The target was an endonuclease from Caudoviricetes, with the sequence: MLELIQDARNREPNCALYLYYIPRESLYYIADHHLKVKMPDGSWKEHLRYIDCFNPSNTYARSLDMFKVDRWQVLTASEAREFYETGNLPL

The starting nanobody, numbered sequentially along the chain, was: QVQLQESGGGLVQPGGSLRLSCAASGSSVSSNIVGWYRQAPGKQREPVAISKKGGGAAYAEPVKGRFTISRDNAQNKVYLQMNSLKPEDTAVYYCWLLLFETGDQSWGQGTQVTVSS

Backbone model:
Amino acid sequence: MLELIQDARNREPNCALYLYYIPRESLYYIADHHLKVKMPDGSWKEHLRYIDCFNPSNTYARSLDMFKVDRWQVLTASEAREFYETGNLPL
Amino acid sequence: QVQLQESGGGLVQPGGSLRLSCAASGSSVSSNIVGWYRQAPGKQREPVAISKKGGGAAYAEPVKGRFTISRDNAQNKVYLQMNSLKPEDTAVYYCWLLLFETGDQSWGQGTQVTVSS
């Protein structure tokens, strides 16, 4: 997940980032990726906080290591807009 | 900064129609996610109609086939055409926009719709 975030920032710096969930074709705004949560074992894990773009009352948090990278993509603001306007993802 | 202003609310009889308008400034409605929410007395704010990819829309189940969201890109406005209105449609209706560049959400002040005999 960190590599996907860094790659998206390299493609378009200084913009919002988005999550795309491939199985449902759903789009989420990444609201925070510096969220650290203390786990029951005493360790700290970095989490993404993200919001459903088409139902923004739905807010989620998940640790970075729980994202299955074959099911998730990180999009730039321009890529998310392109998907929204056309239904196409940039490849 | 994005500003949204709703208009077109009012009192209407059951079976009647209303068209809500939302004037946007500070960003374009054509390239961002826009929608309408409503809040009935004593209830949480809920989505009514949200613009989707390819010029489509998602509608809440109770309004499907009765309500239509549309945009006027030249005037930078969003509309909600509400037909076959029912008493349960009585609510304050809010215009909403998500700005892709920043992820920021903007809300209008709301317009009252009352459906009563």

All structures and binding effects described here were computed rather than measured.

The first round tested Phe100→Gln in the nanobody's CDR3, and computed binding fell sharply. Phe100 had rested against the target's Tyr18 and its helical residues Ala80, Arg81 and Tyr84, while donating or accepting a backbone hydrogen bond with Tyr18. The glutamine variant could not be placed reliably on the target. A flexible, polar amide was probably a poor substitute for a flat ring among these largely nonpolar surfaces.

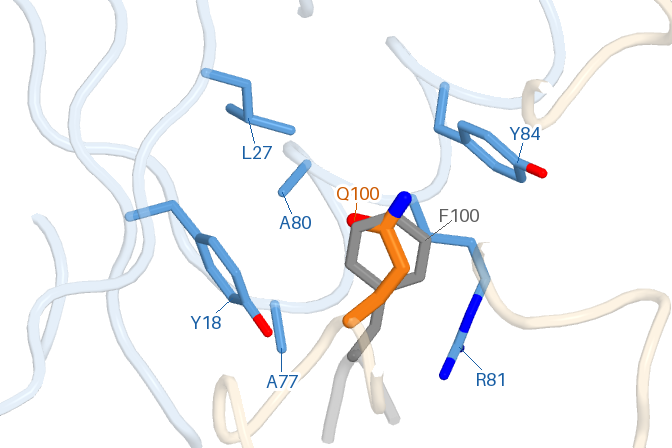
Phe100→Gln, overlaid on the earlier pose near target Tyr18, Ala80, Arg81 and Tyr84, with the old side chain gray, the new one orange and target residues blue. Throughout, dashed lines are the polar contacts of just the one model drawn; a bond that most other predictions lack is treated as absent in the text.

Round 2 tested Phe100→Glu, which made the modelled interaction much weaker and left the binding mode uncertain. Although the target's Arg81 offered a positive charge nearby, the phenylalanine's contacts suggested a site suited to nonpolar packing, where shedding water from a carboxylate would be costly.

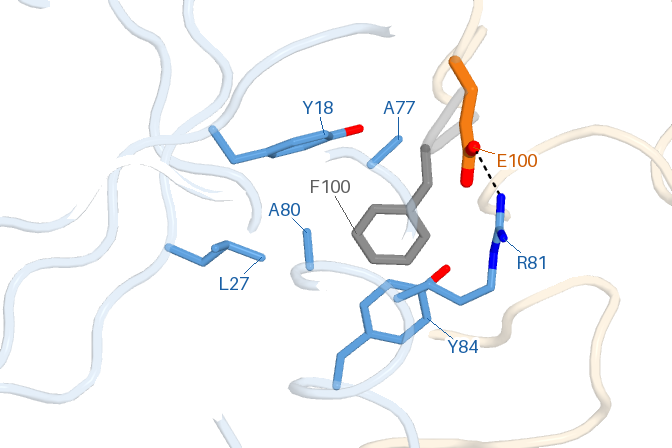
Phe100→Glu beside target Tyr18, Ala80, Arg81 and Tyr84.

Phe100→Trp, in round 3, was predicted to be harmful, though less severely. Tryptophan kept the ring's contacts and the backbone hydrogen bond, and also reached the target's Leu27. In the nanobody's CDR1, however, Ser31 lost its hydrogen bond to target Glu85, and Ile33 came away from target Phe54 and Tyr84. The larger ring may have fitted only at the expense of the neighbouring loop.

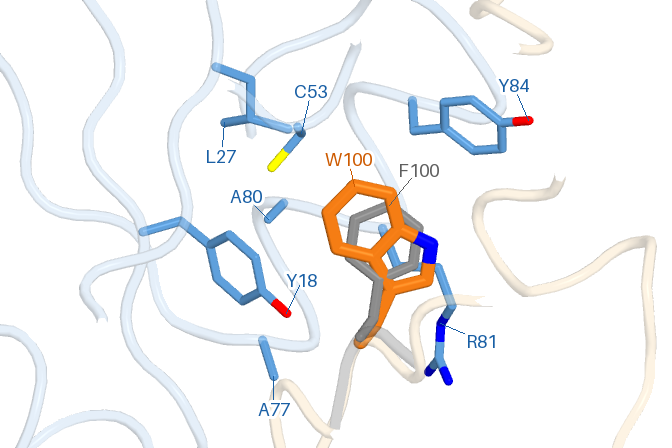
Phe100→Trp among target Tyr18, Leu27, Ala80, Arg81 and Tyr84.

In round 4, Phe100→Thr gave what was expected to be a far weaker binder, with no dependable pose. Threonine is short and partly polar, and it presumably could not span the space between the target's Tyr18 and the helix bearing Tyr84.

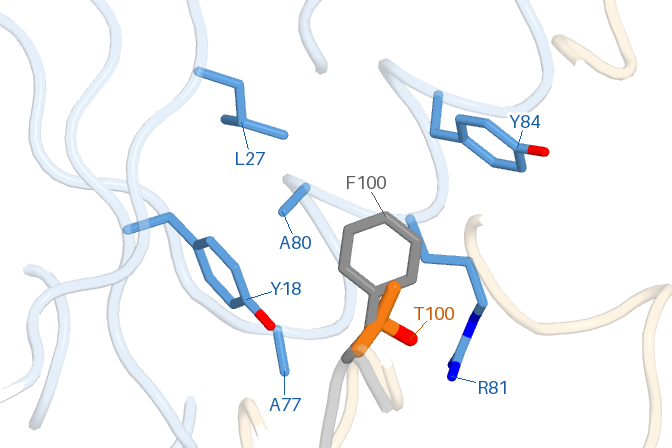
Phe100→Thr with target Tyr18, Ala80, Arg81 and Tyr84.

Round 5 introduced Gly103→Asp in CDR3, and computed binding dropped steeply. The glycine had only grazed the target's Ala16, Tyr18 and Tyr29, and the variant yielded no trustworthy complex. Aspartate may have forced both bulk and charge into a close approach between the loop and the target.

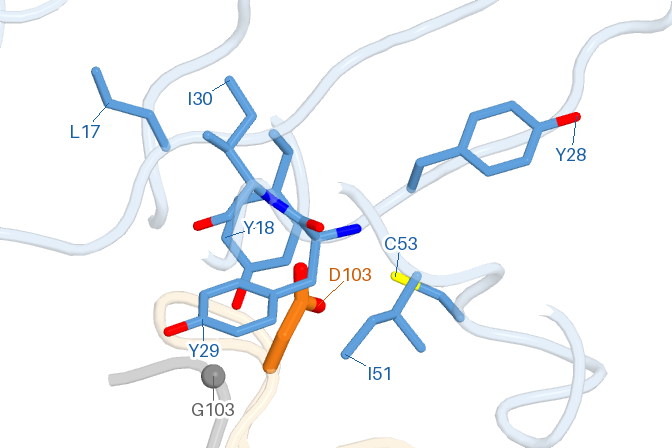
Gly103→Asp, overlaid on the earlier pose near target Tyr18, Tyr29, Ile51 and Cys53.

Round 6 introduced Ser51→Arg in CDR2, and the modelled interaction got stronger. Serine had hydrogen-bonded to the target's Tyr84, and arginine did so through its backbone. Meanwhile, the nanobody lost the hydrogen bonds from Ser31 to target Glu85 and from the Asn32 backbone to target Tyr84, so the contacts did not explain the gain. This variant became the best design so far.

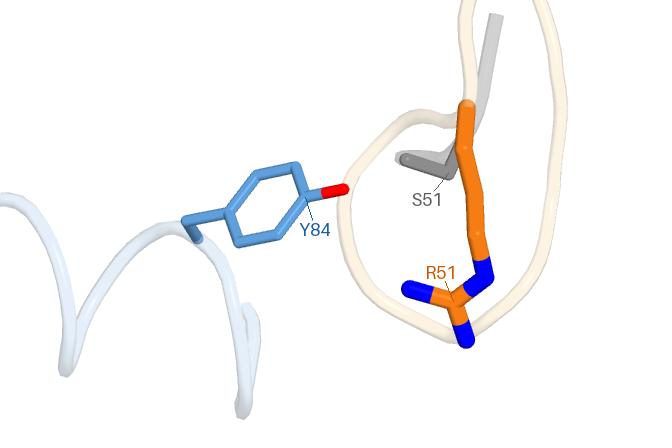
Ser51→Arg next to target Tyr84.

With Lys53→Ile in CDR2, round 7 lowered computed binding relative to the Arg51 design. Lysine had lain against the target's Phe83, Tyr84 and Gly87. In the variant the pose shifted, and isoleucine instead met target Arg81 and Glu85, making a backbone hydrogen bond to the latter. Other new hydrogen bonds formed, but nanobody Ile33 left target Cys53, Ile50 left target Pro56, and Arg51 lost its bond to target Tyr84. Lysine's long, unbranched chain probably suited the original arrangement better, and it was retained.

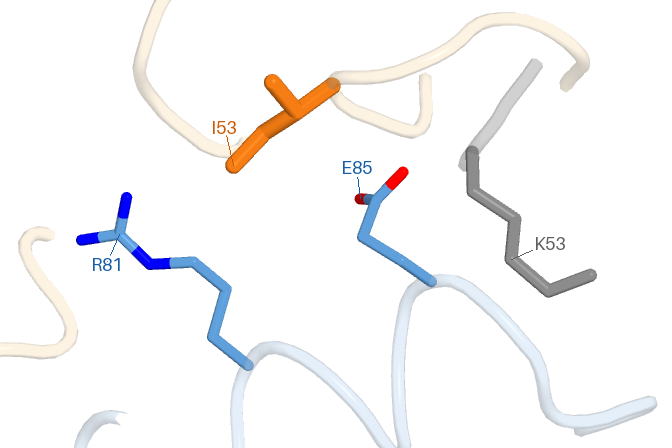
Lys53→Ile near target Arg81 and Glu85, with the old binder overlaid on the new pose.

Phe100→Asp, in round 8, was predicted to be very harmful. As with glutamate, no reliable pose emerged to replace the ring's packing against target Tyr18, Ala80, Arg81 and Tyr84. Being both short and charged, aspartate fitted the inference that this site needed a nonpolar group of about phenylalanine's size.

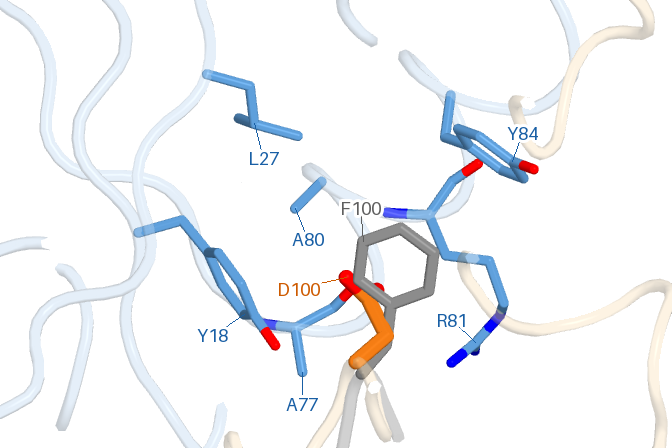
Phe100→Asp, overlaid on the earlier pose beside target Tyr18, Ala80, Arg81 and Tyr84.

Round 9 tested Ser31→His in CDR1, which left computed binding essentially unchanged. In the Arg51 design, serine only brushed the target's Arg81 and Glu85, and histidine did the same. The position appeared peripheral enough to accept a larger side chain without benefit, and serine stayed.

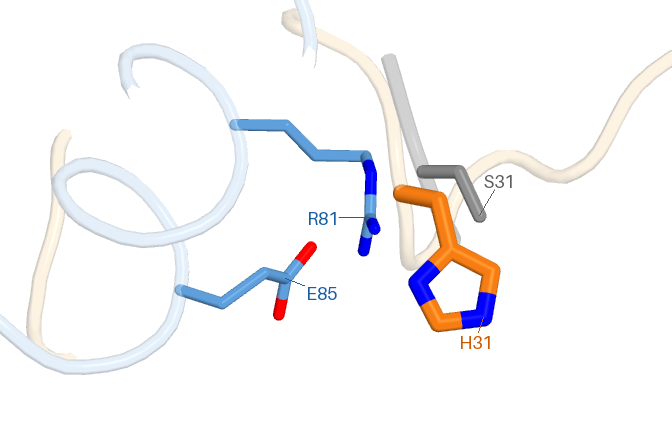
Ser31→His near target Arg81 and Glu85.

In round 10, Arg51→Phe gave what was expected to be a stronger binder. Phenylalanine gave up the backbone hydrogen bond to target Tyr84 and made only slight contact with that residue and target Phe54. Around it, the Ser31 and Asn32 hydrogen bonds returned and the backbone of nanobody Gly54 bonded to that of target Tyr84, although Ile50 lost contact with target Pro56. The benefit may therefore have been indirect, arising from how the ring positioned CDR1 and CDR2. Phe51 was carried forward.

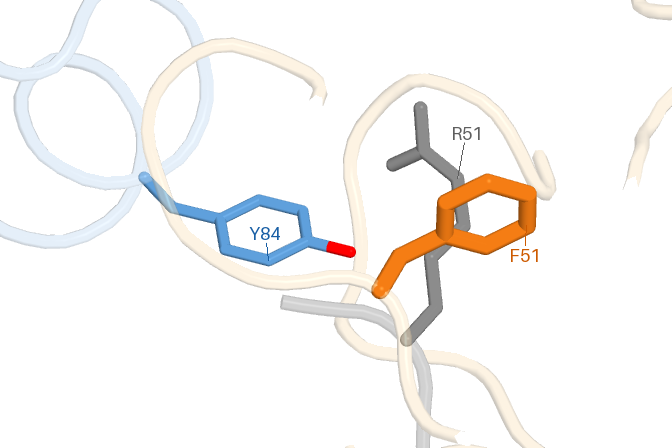
Arg51→Phe next to target Tyr84.

Round 11 tested Ile33→Tyr in CDR1, and the modelled interaction became far weaker. Isoleucine had nestled against the target's Cys53, Phe54 and Tyr84, whereas the tyrosine variant found no well-defined pose. This hydrophobic site probably had too little room for a long ring tipped with a hydroxyl.

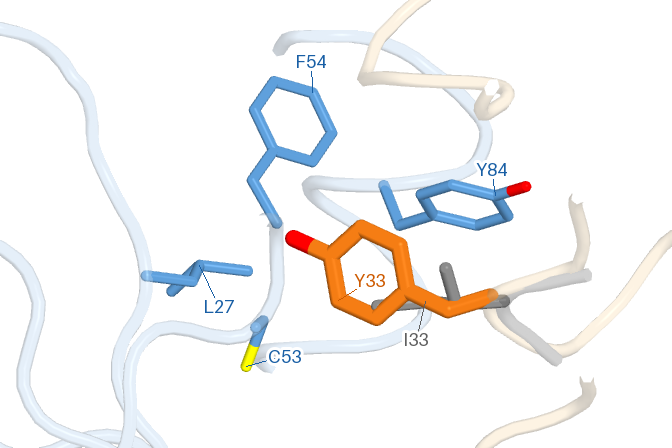
Ile33→Tyr among target Leu27, Cys53, Phe54 and Tyr84.

Phe51→Val, in round 12, sent computed binding down. Valine made a backbone hydrogen bond to target Tyr84, which phenylalanine had lacked, so direct contacts did not account for the loss. Since arginine and phenylalanine had each been predicted to improve on serine, side-chain size may have mattered more here than hydrophobicity alone. Phe51 remained.

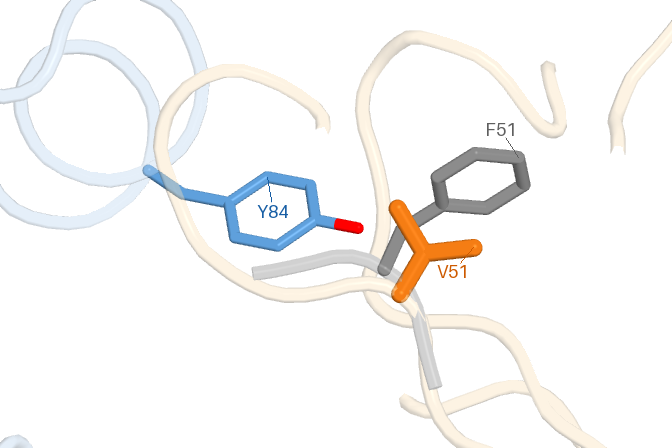
Phe51→Val next to target Tyr84.

Round 13 introduced Gly103→Ser, which was predicted to be harmless but no improvement. Serine settled against the target's Tyr29, which glycine had scarcely reached. That tyrosine also gained packing from nanobody Leu98 and a hydrogen bond from Gln105, without a net benefit. Set beside the aspartate result, this suggested that the position tolerated a small, neutral side chain. Glycine was kept.

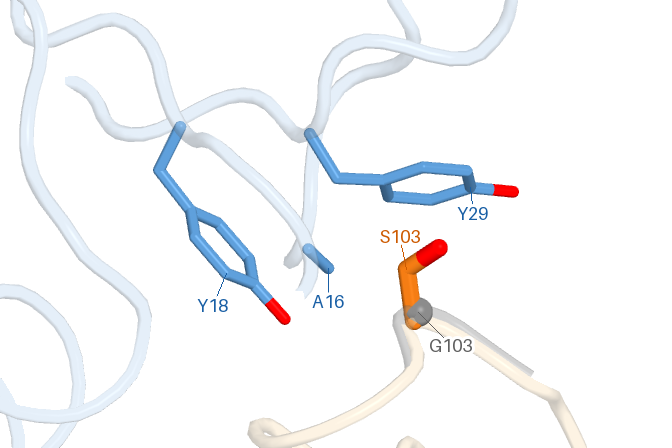
Gly103→Ser near target Ala16, Tyr18 and Tyr29.

With Lys52→Ile in CDR2, round 14 raised computed binding. In the Phe51 design, lysine had made only marginal contact with the target's Phe54 and Tyr84, while isoleucine packed against Phe54. A compact hydrocarbon side chain plausibly suited this aromatic surface better than a flexible, charged one. The best design so far now carried Phe51 and Ile52.

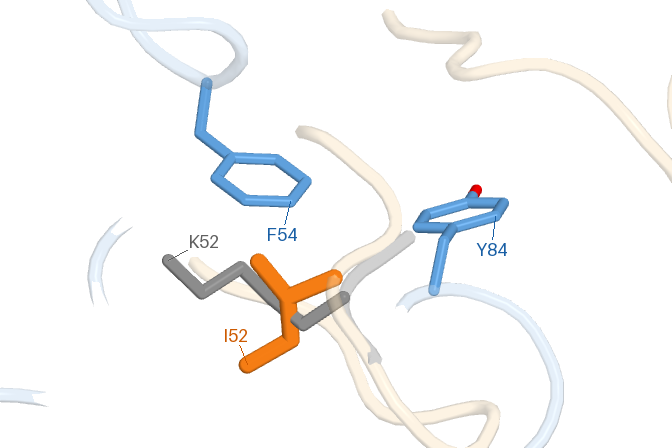
Lys52→Ile beside target Phe54 and Tyr84.

In round 15, Gln105→Glu in CDR3 weakened the modelled interaction. Glutamine had leaned on the target's Pro56, but glutamate held no consistent contact, and nanobody Leu98 also lost its packing against target Cys53. Because the two side chains are nearly identical in shape, the negative charge was the likely cause. The mutation was not kept.

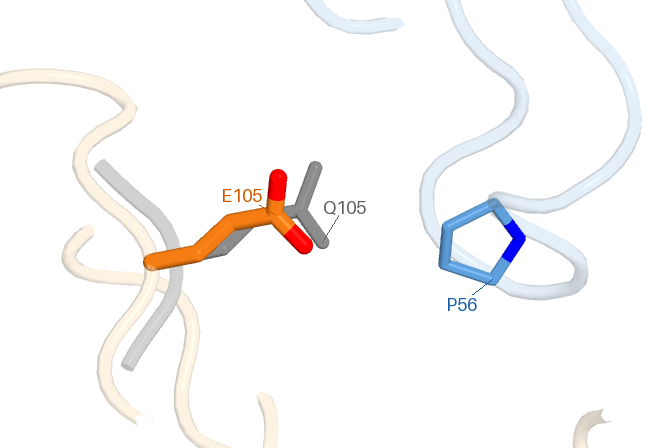
Gln105→Glu near target Pro56.

Gln105→Phe, in round 16, was predicted to be helpful. The ring maintained the contact with target Pro56 and extended to target Ile51, consistent with a nonpolar patch that disfavored glutamate. The nanobody's framework residue Tyr37 also gained hydrogen bonds to target Asn55 and Ser57. The gain came despite the loss of the Asn32 backbone bond to target Tyr84 and of Ile52's packing on target Phe54. Phe105 joined the best design so far.

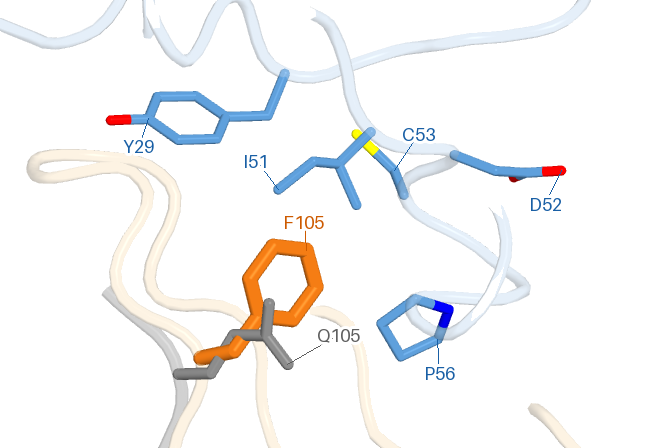
Gln105→Phe near target Tyr29, Ile51, Cys53 and Pro56.

Round 17 tested Phe51→Ser, a return to the starting residue, and computed binding went down. Serine hydrogen-bonded to target Tyr84, as did the nanobody's Arg71 and Asn32 backbone, and Ser31 packed against target Arg81. These added contacts did not explain the decline, which nevertheless agreed with the earlier preference for a large side chain at this position. Phe51 was retained.

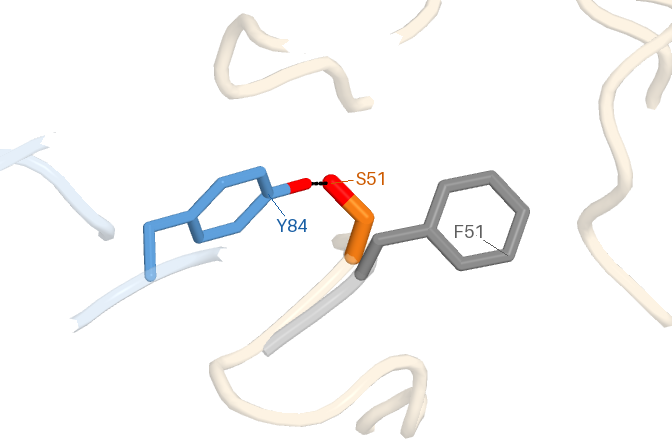
Phe51→Ser next to target Tyr84.

The best design overall came from round 16 and differed from the start by Ser51→Phe, Lys52→Ile and Gln105→Phe. It was expected to be a much stronger binder than the starting nanobody, and its interface was modelled with confidence.

Its sequence was: QVQLQESGGGLVQPGGSLRLSCAASGSSVSSNIVGWYRQAPGKQREPVAIFIKGGGAAYAEPVKGRFTISRDNAQNKVYLQMNSLKPEDTAVYYCWLLLFETGDFSWGQGTQVTVSS

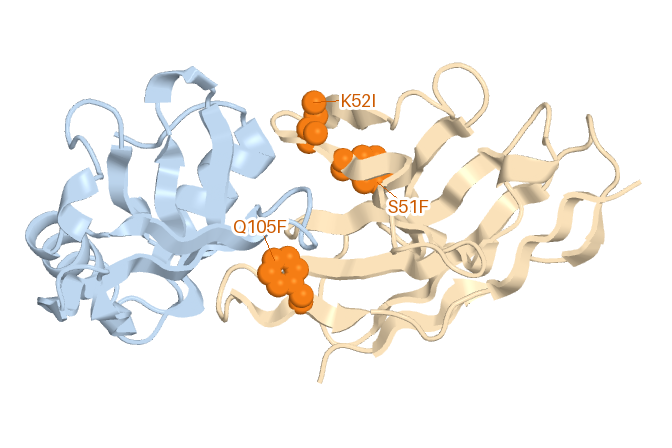
The whole final complex, with the target pale blue, the nanobody pale orange and the side chains that differ from the start as orange spheres.

Overall, the predictions favored a binder that covered the target's aromatic and nonpolar surfaces with side chains of matching size. Nanobody Phe100 was central, lying between target Tyr18 and the helix carrying Ala80, Arg81 and Tyr84. Ile33 fitted against target Cys53, Phe54 and Tyr84, and Lys53 ran along target Phe83, Tyr84 and Gly87, with a salt bridge to Glu25 in the final model. Phe105 covered target Ile51 and Pro56, and nanobody Tyr37, Trp96 and Trp107 also gathered around that proline. Backbone hydrogen bonds from nanobody Gly54, Phe100 and Glu101 to target Tyr84, Tyr18 and Ala16, respectively, accompanied this packing. In CDR2, the predictions preferred a large residue at 51, phenylalanine above the others tried, and isoleucine over lysine at 52, although neither made substantial contact in the final model.

The predictions disfavored polar or charged replacements at nanobody position 100, larger rings at 33 and 100, isoleucine at 53, small residues at 51, and negative charge at 103 and 105. Position 31 accepted serine or histidine, and position 103 glycine or serine. Additional hydrogen bonds alone were a poor guide to predicted binding, since several variants gained them and did no better.